Biochemist: The target is a DUF4440 domain-containing protein from Alteromonadales: MEKLIAILFLFFSVSAFSSEESLVQEMKKMDSKVFESFNQCADETQLKIHESYFSNNVEFYHDNGGVTWDRESMLNNTKNFACGKYTRTLIEETFQAYPIKDFGAMTEGVHKFCHLDNGTCDGKAKFLMVWQNTNGIWQVTRVLSYGHLPN

The starting design is a 68-residue minibinder: MTALEKTFDALYRAATPEQRRMLREILAEARRYLIRNGIDPDDDEELLDAFQDIVHERMPGYLSRFAF

Computed backbone of the complex, before any changes:
């Protein structure tokens, strides 16, 4: 009886841990895909791949840049400020992911920006992203990028 | 609005008074650079590139605030 209870306890513990780790790992992979294409967006093919990760009506709330209300406007800012100029790197230990019931997930963390010419990393900010899952396909519907340093 | 105008306006709105003065001076310098090199100073793409290069050089870390 005691051995059966211990086995049952191990199975429940493993399942719970695997489920939470699975979401964090999945959303970290999605974050990497979004920003791998961002980091190469001077290439038109990569810019199209980056675009595909966002919903048509994505809202982007930027503390310095204001708000964009659709994907086209968001991408125009990306082209003007980032493509061929900066890369984004996640500070991995800051990354968190949370489920949103019947919708998708929320991710948050800290990221830094490095200049393409010399690799100098002179910017840092906080982010929060809302992801929708539609039949196994993830798209970003909201972005908050804030607390940009240096200010 | 052109890409240059959008970019300048975004940087200017977020800037302190001192940074605003620097941004105006840098834009004028970017135009002079284009003229010296025989490039149309109203070429939007060339002016934007020159402007941002000088901003990056003289205002370390400022452009990165807008990257994402």
């Amino acid at each position: 009886m005691e051995k059966l209870i211990a086995i049952l306890f191990l199975f429940f513990s493993v399942s719970a841990f695997s489920s939470e780790e699975s979401l964090v790992q999945e959303m970290k992979k999605m974050d990497s895909k979004v920003f791998e294409s961002f980091n190469q967006c001077a290439d038109e093919t990569q810019l199209k791949i980056h675009e595909s990760y966002f919903s048509n009506n994505v809202e982007f709330y930027h503390d310095n840049g204001g708000v964009t209300w659709d994907r086209e406007s968001m991408l125009n800012n990306t082209k003007n400020f980032a493509c061929g100029k900066y890369t984004r790197t996640l500070i991995e230990e800051t990354f968190q992911a949370y489920p949103i019931k019947d919708f998708g997930a929320m991710t948050e963390g800290v990221h830094k920006f490095c200049h393409l010419d010399n690799g100098t990393c002179d910017g840092k900010a906080k982010f929060l992203m809302v992801w929708q899952n539609t039949n196994g396909i993830w798209q970003v519907t909201r972005v908050l990028s804030y607390g940009h340093l240096p200010n | 609005m052109t890409a240059l105008e959008k970019t300048f306006d975004a940087l200017y709105r977020a800037a302190t008074p001192e940074q605003r003065r620097m941004l105006r001076e840098i834009l004028a310098e970017a135009r002079r650079y284009l003229i010296r090199n025989g490039i149309d100073p109203d070429d939007d793409e060339e002016l934007l590139d020159a402007f941002q290069d000088i901003v990056h050089e003289r205002m370390p870390g400022y452009l990165s605030r807008f990257a994402f």

How does it sit?

Structural biologist: Every structure and outcome here is computed, not measured. The binder's first helix rests on target Phe81, while its third reaches Asn80, Lys85, Tyr86 and His115. Its tail ends in Phe68, which sits among target Phe35, Phe38, Phe60, His111, Phe113 and Val143.

Biochemist: Where does a variant with glutamine in place of His56, asparagine in place of Pro60 and serine in place of Phe66 land relative to the start?

Structural biologist: Far below it, with no reliable pose predicted. The substitutions remove rings that meet target His115 and Phe81 and may loosen the loop, but their effects can't be separated.

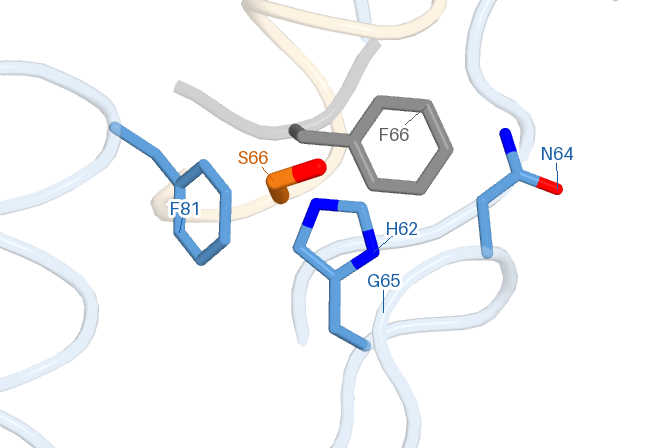
Serine in place of Phe66 near target Asn64 and Phe81, with old side chains gray, new ones orange and target residues blue. Dashes in these pictures mark polar contacts in a single prediction; the discussion ignores those that don't recur across predictions.

Biochemist: Might isoleucine in place of Ala10, alanine in place of Ser64 and asparagine in place of Arg65 be expected to bind more poorly?

Structural biologist: No, it should bind better, and it becomes the parent for what follows. Ile10 packs against target Gly65 and Phe81, plausibly filling space alanine left. Ala64 keeps the backbone hydrogen bond to target Tyr86 and adds contact with Asp122. Asn65 gives up target Asn64 but bonds to Pro150's backbone. Any of them could contribute.

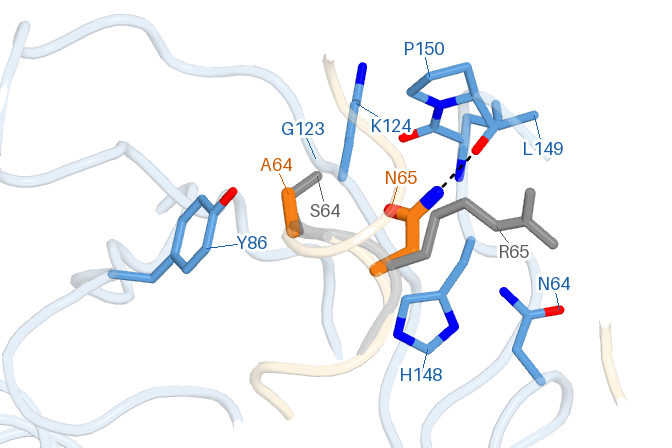
Asparagine in place of Arg65 and alanine in place of Ser64, with target Tyr86, His148 and Pro150.

Biochemist: Do serine in place of Leu11, glutamate in place of Asn65 and isoleucine in place of Phe66 weaken the interaction?

Structural biologist: Yes, greatly, in the prediction, and no dependable pose emerges. Leu11 and Phe66 both cover target Phi81's ring in the parent, so lost hydrophobic packing is a reasonable suspect.

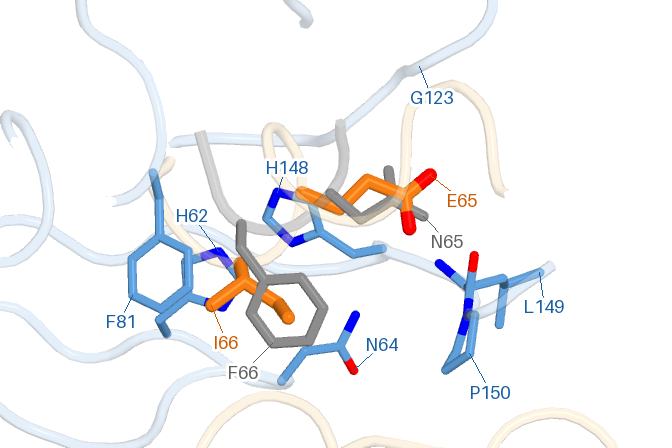
Glutamate in place of Asn65 and isoleucine in place of Phe66, with target Phe81 and His148.

Biochemist: With tryptophan in place of both His56 and Phe66, and valine in place of Phe68, would the binder lose grip?

Structural biologist: Yes, its predicted grip loosens sharply, leaving the pose uncertain. Valine probably underfills the target's aromatic pocket, and the tryptophans may crowd their sites.

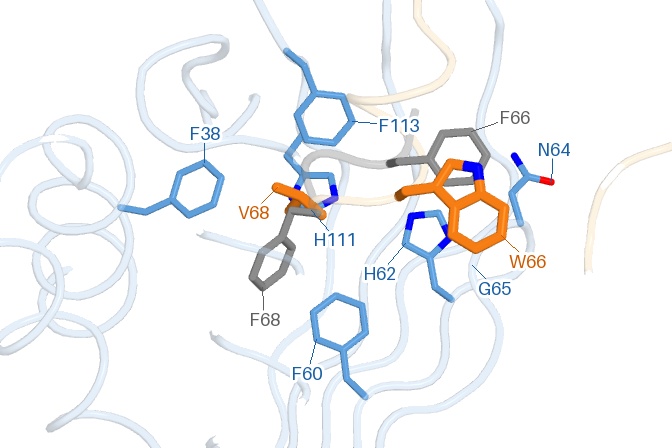
Valine in place of Phe68 and tryptophan in place of Phe66, with target Phe38, Phe60 and Asn64.

Biochemist: Where do serine in place of Ile10, isoleucine in place of Leu11, glutamine in place of His56 and leucine in place of Phe66 put it?

Structural biologist: Far below the parent, as modelled. Gln56 still bonds to target His115, and the others still touch Phe81, but Ser10 and Leu66 lose target Gly65. Smaller side chains may cover this patch less well.

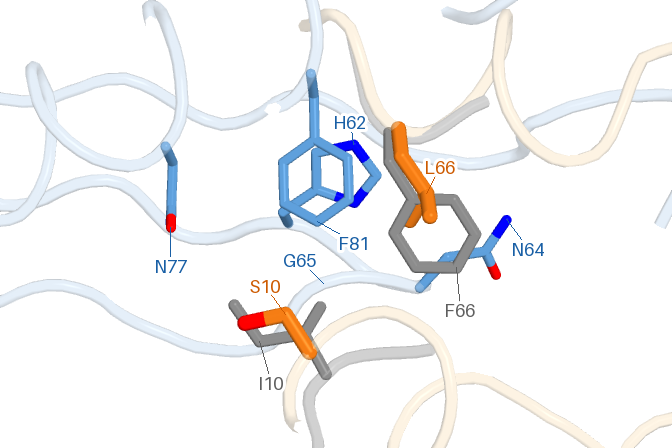
Leucine in place of Phe66 and serine in place of Ile10, with target Gly65 and Phe81.

Biochemist: Might methionine in place of Ile10, aspartate in place of both Leu11 and Asn65, and leucine in place of Ala64 bind more poorly?

Structural biologist: Yes, much poorer binding is expected, with no trustworthy pose. Asp11 puts a charge where leucine met target Phe81, and Leu64 may be too bulky beside target Tyr86.

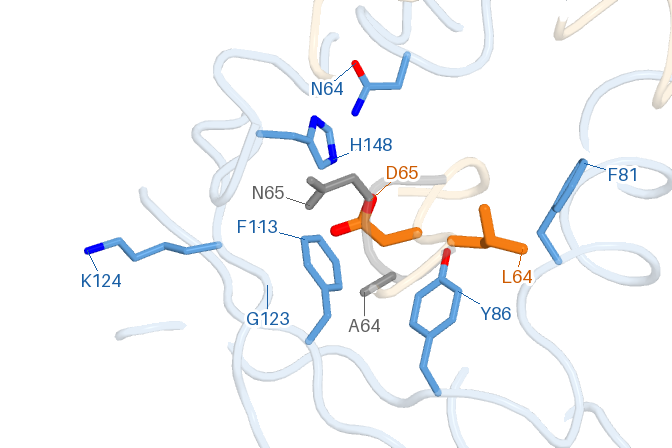
Aspartate in place of Asn65 and leucine in place of Ala64, with target Tyr86 and His148.

Biochemist: Does isoleucine in place of Gln52 weaken the interaction?

Structural biologist: No, it is predicted to tighten, making this the parent. Glutamine's hydrogen bonds to target Asn80 and Lys85 give way to packing on Phe81, while binder His56 and Leu63 gain contact with Lys85. Covering an aromatic ring seems worth more here than polar bonds that water could also supply.

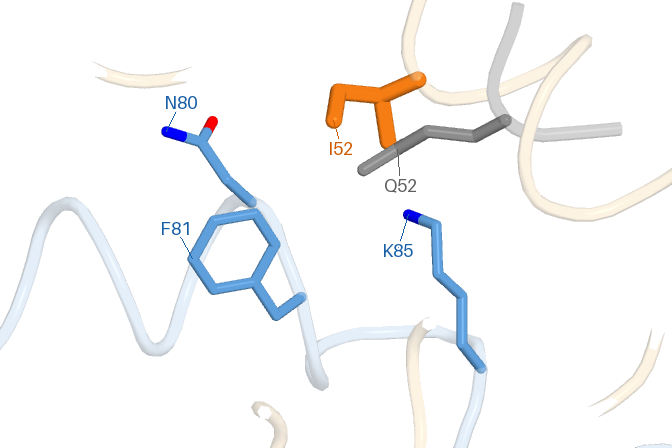
Isoleucine in place of Gln52, with target Asn80, Phe81 and Lys85.

Biochemist: Would serine in place of Thr7 cost it any grip?

Structural biologist: No, the computed grip stays about the same, so the parent stands. Serine keeps the hydrogen bond to target Asn80 and the contact with Phe81, suggesting threonine's methyl is dispensable.

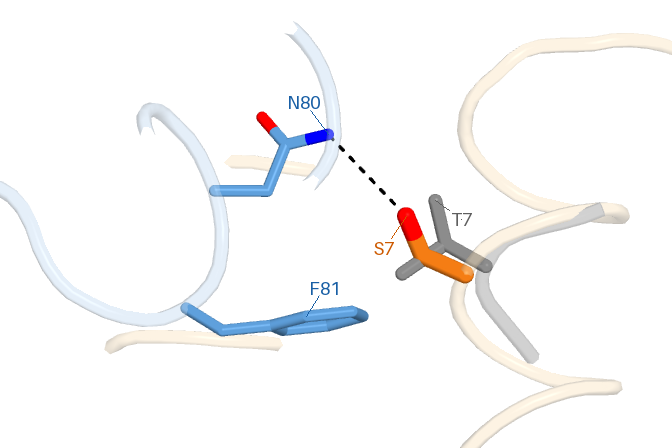
Serine in place of Thr7, with target Asn80 and Phe81.

Biochemist: Where does glutamate in place of Ala3 land?

Structural biologist: On par in the prediction, and it isn't kept. Alanine has no consistent target contact, and glutamate only grazes target Asn76.

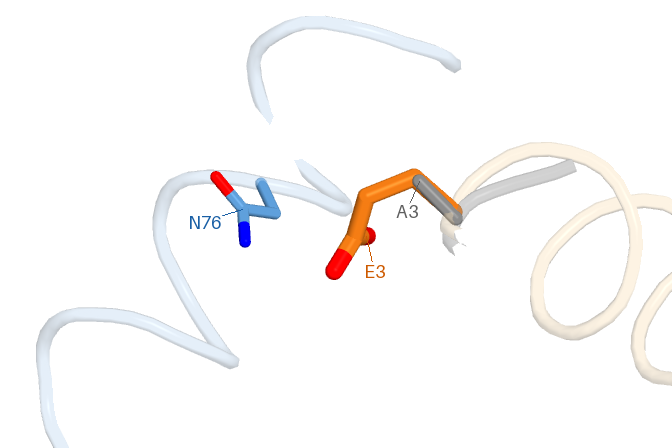
Glutamate in place of Ala3, with target Asn76.

Biochemist: Might tyrosine in place of Ile10, valine in place of Ala64 and glutamine in place of Phe66 bind more poorly?

Structural biologist: Yes, far poorer binding is expected, without a credible pose. Glutamine replaces a ring against target Phe81 with a polar group, and the other two add bulk where room may be scarce.

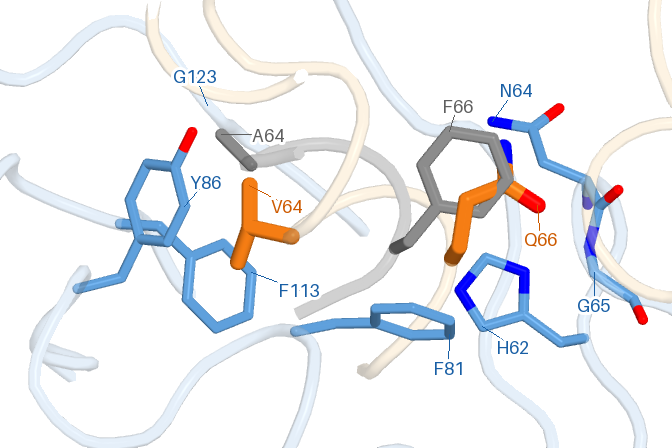
Glutamine in place of Phe66 and valine in place of Ala64, with target Phe81 and Tyr86.

Biochemist: Do arginine in place of Leu48, serine in place of both Tyr62 and Asn65, and tyrosine in place of Phe66 weaken the interaction?

Structural biologist: Yes, severely, by prediction, and the pose is unresolved. Leu48 and Tyr62 hardly reach the target, and Tyr66 keeps a ring, so the parent's contacts offer no clear explanation.

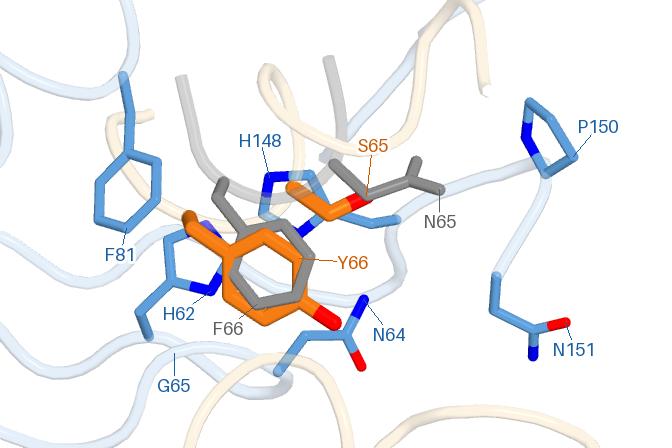
Tyrosine in place of Phe66 and serine in place of Asn65, with target Asn64 and Phe81.

Biochemist: Would it lose grip with valine in place of Asn65, methionine in place of Ala67 and tyrosine in place of Phe68?

Structural biologist: Yes, the modelled grip is much looser, although Val65 and Met67 gain contacts. Tyr68 bonds to target His50 but loses Val143 and the backbone bonds to Ser145 and His148. Binder Ile52 also leaves target Phe81. The added bulk may unseat the tail.

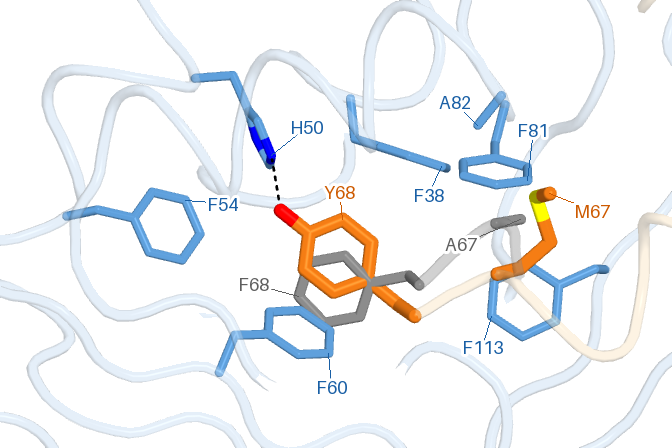
Tyrosine in place of Phe68 and methionine in place of Ala67, with target His50, Phe60 and Phe113.

Biochemist: Where does aspartate in place of Ala64 land?

Structural biologist: Far below the parent, as computed. Alanine packs against target Tyr86 and Asp122, whereas aspartate keeps only Tyr86, and binder Ala67 loses target Ala82 and Phe113. Repulsion from Asp122 probably outweighs the new backbone hydrogen bonds.

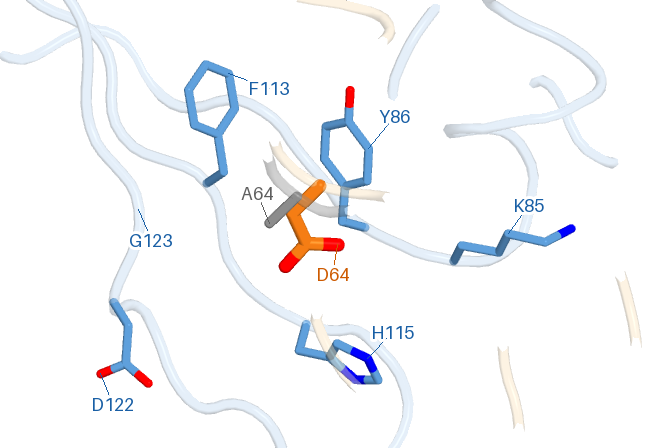
Aspartate in place of Ala64, with target Tyr86, Phe113 and Asp122.

Biochemist: Might lysine in place of both Ile10 and Asn65, phenylalanine in place of Tyr62 and tryptophan in place of Phe68 bind more poorly?

Structural biologist: Yes, poorer binding is expected. Trp68 still occupies the pocket and reaches target Met129, but loses the backbone bond to His148. Lys65 gains contacts, while Lys10 brings a charge near target Phe81. No single cause stands out.

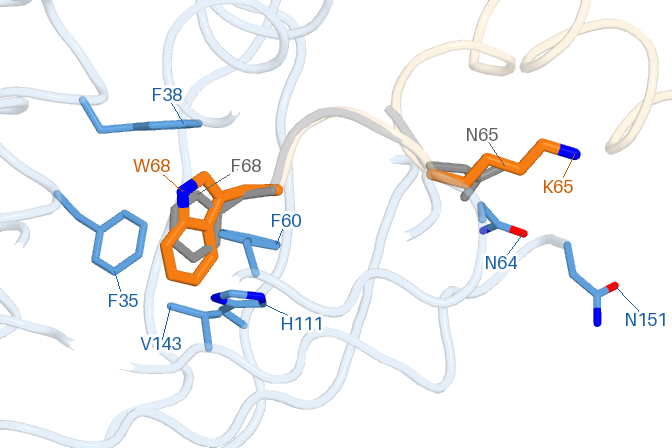
Tryptophan in place of Phe68 and lysine in place of Asn65, with target Phe38, Phe60 and Asn64.

Biochemist: Does proline in place of Tyr62 weaken the interaction?

Structural biologist: Yes, drastically in the model, with no convincing pose. Tyrosine only brushes target Tyr86, so lost contact explains little. Proline may distort the loop, or the ring may support the binder's own structure.

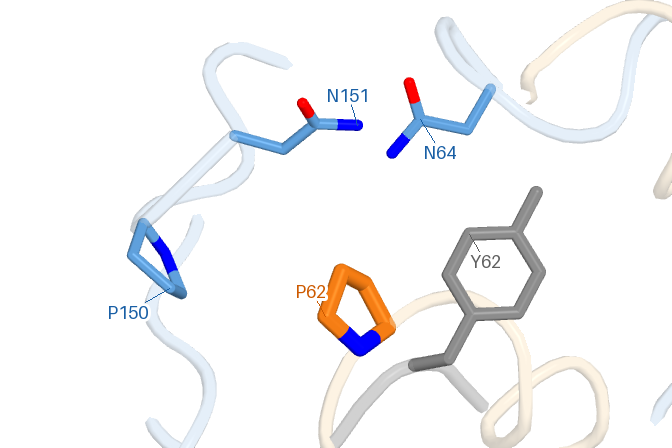
Proline in place of Tyr62, laid onto the parent's pose, with target Asn64, Pro150 and Asn151.

Biochemist: Would it lose grip with histidine in place of Ile10, tyrosine in place of both Ala14 and Gly61, and glutamate in place of His56?

Structural biologist: Yes, its predicted grip loosens greatly, and the pose shifts. His10 trades packing on target Phe81 for hydrogen bonds, and Glu56 loses target Tyr86 and His115. The tyrosines find new contacts, around target Gly66 and Asn118, which apparently don't compensate.

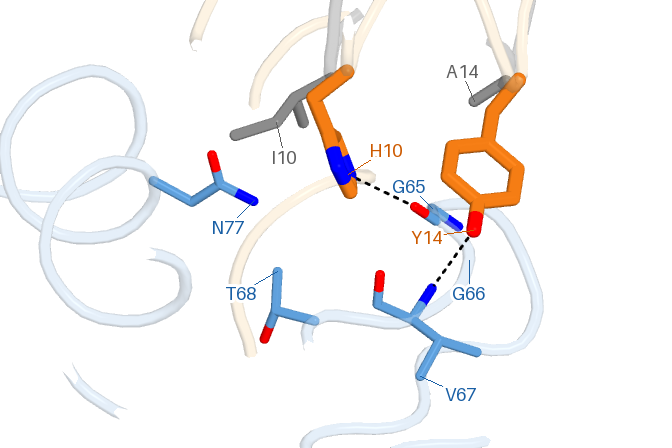
Histidine in place of Ile10 and tyrosine in place of Ala14, the old binder laid onto the new pose, with target Gly65, Val67 and Asn77.

Biochemist: Where do glutamate in place of Ala3, alanine in place of Leu4, serine in place of Thr7 and valine in place of Leu48 put it?

Structural biologist: Above the parent in the prediction, and all are kept. Glu3 now hydrogen-bonds to target Asn76, Ser7 holds Asn80, and binder Asp53 gains a salt bridge to target Lys85. Glu3 and Ser7 each changed little alone, while Ala4 and Val48 make little or no contact, so the gain may be indirect or depend on the combination.

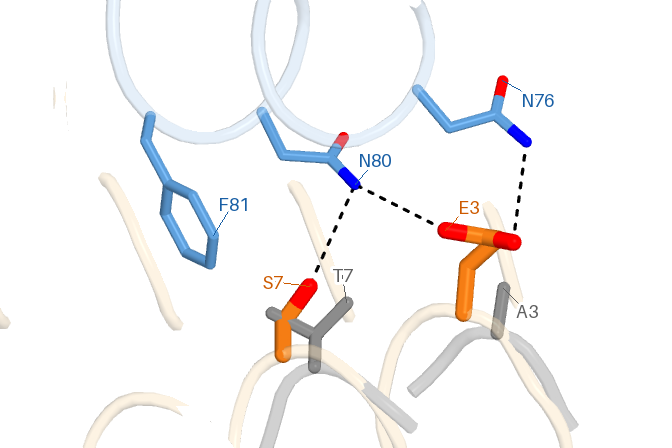
Serine in place of Thr7 and glutamate in place of Ala3, with target Asn76, Asn80 and Phe81.

Biochemist: Which design is best overall?

Structural biologist: That last variant, predicted with a confident interface to bind far better than the start: MTEAEKSFDILYRAATPEQRRMLREILAEARRYLIRNGIDPDDDEELVDAFIDIVHERMPGYLANFAF

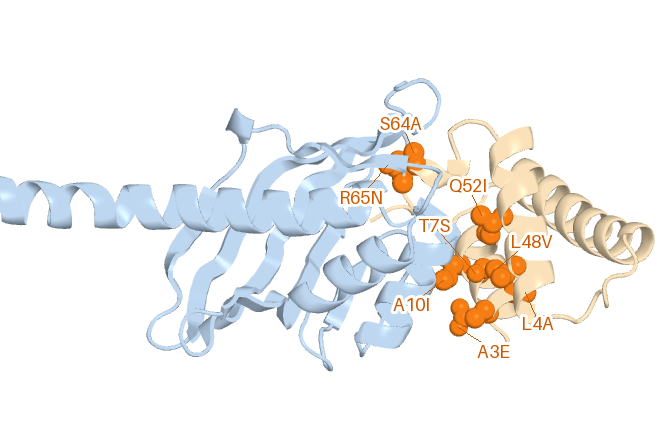
The final complex, target pale blue and binder pale orange, with side chains that differ from the start as orange spheres.

Biochemist: What does this target want from a binder?

Structural biologist: The predictions favor Phe68 in the target's aromatic pocket, and hydrophobic Ile10, Leu11, Ile52 and Phe66 around target Phe81. They favor His56 against target His115, small residues at binder positions 64 and 67, and Asn65 near target His148. At the edges, binder Glu3, Ser7 and Asp53 supply polar partners for target Asn76, Asn80 and Lys85.

The clearest things to avoid are aspartate at binder position 64 and proline at 62. Every variant replacing Phe66 or Phe68 also fares worse, though always alongside other substitutions, so the predictions favor keeping both rings.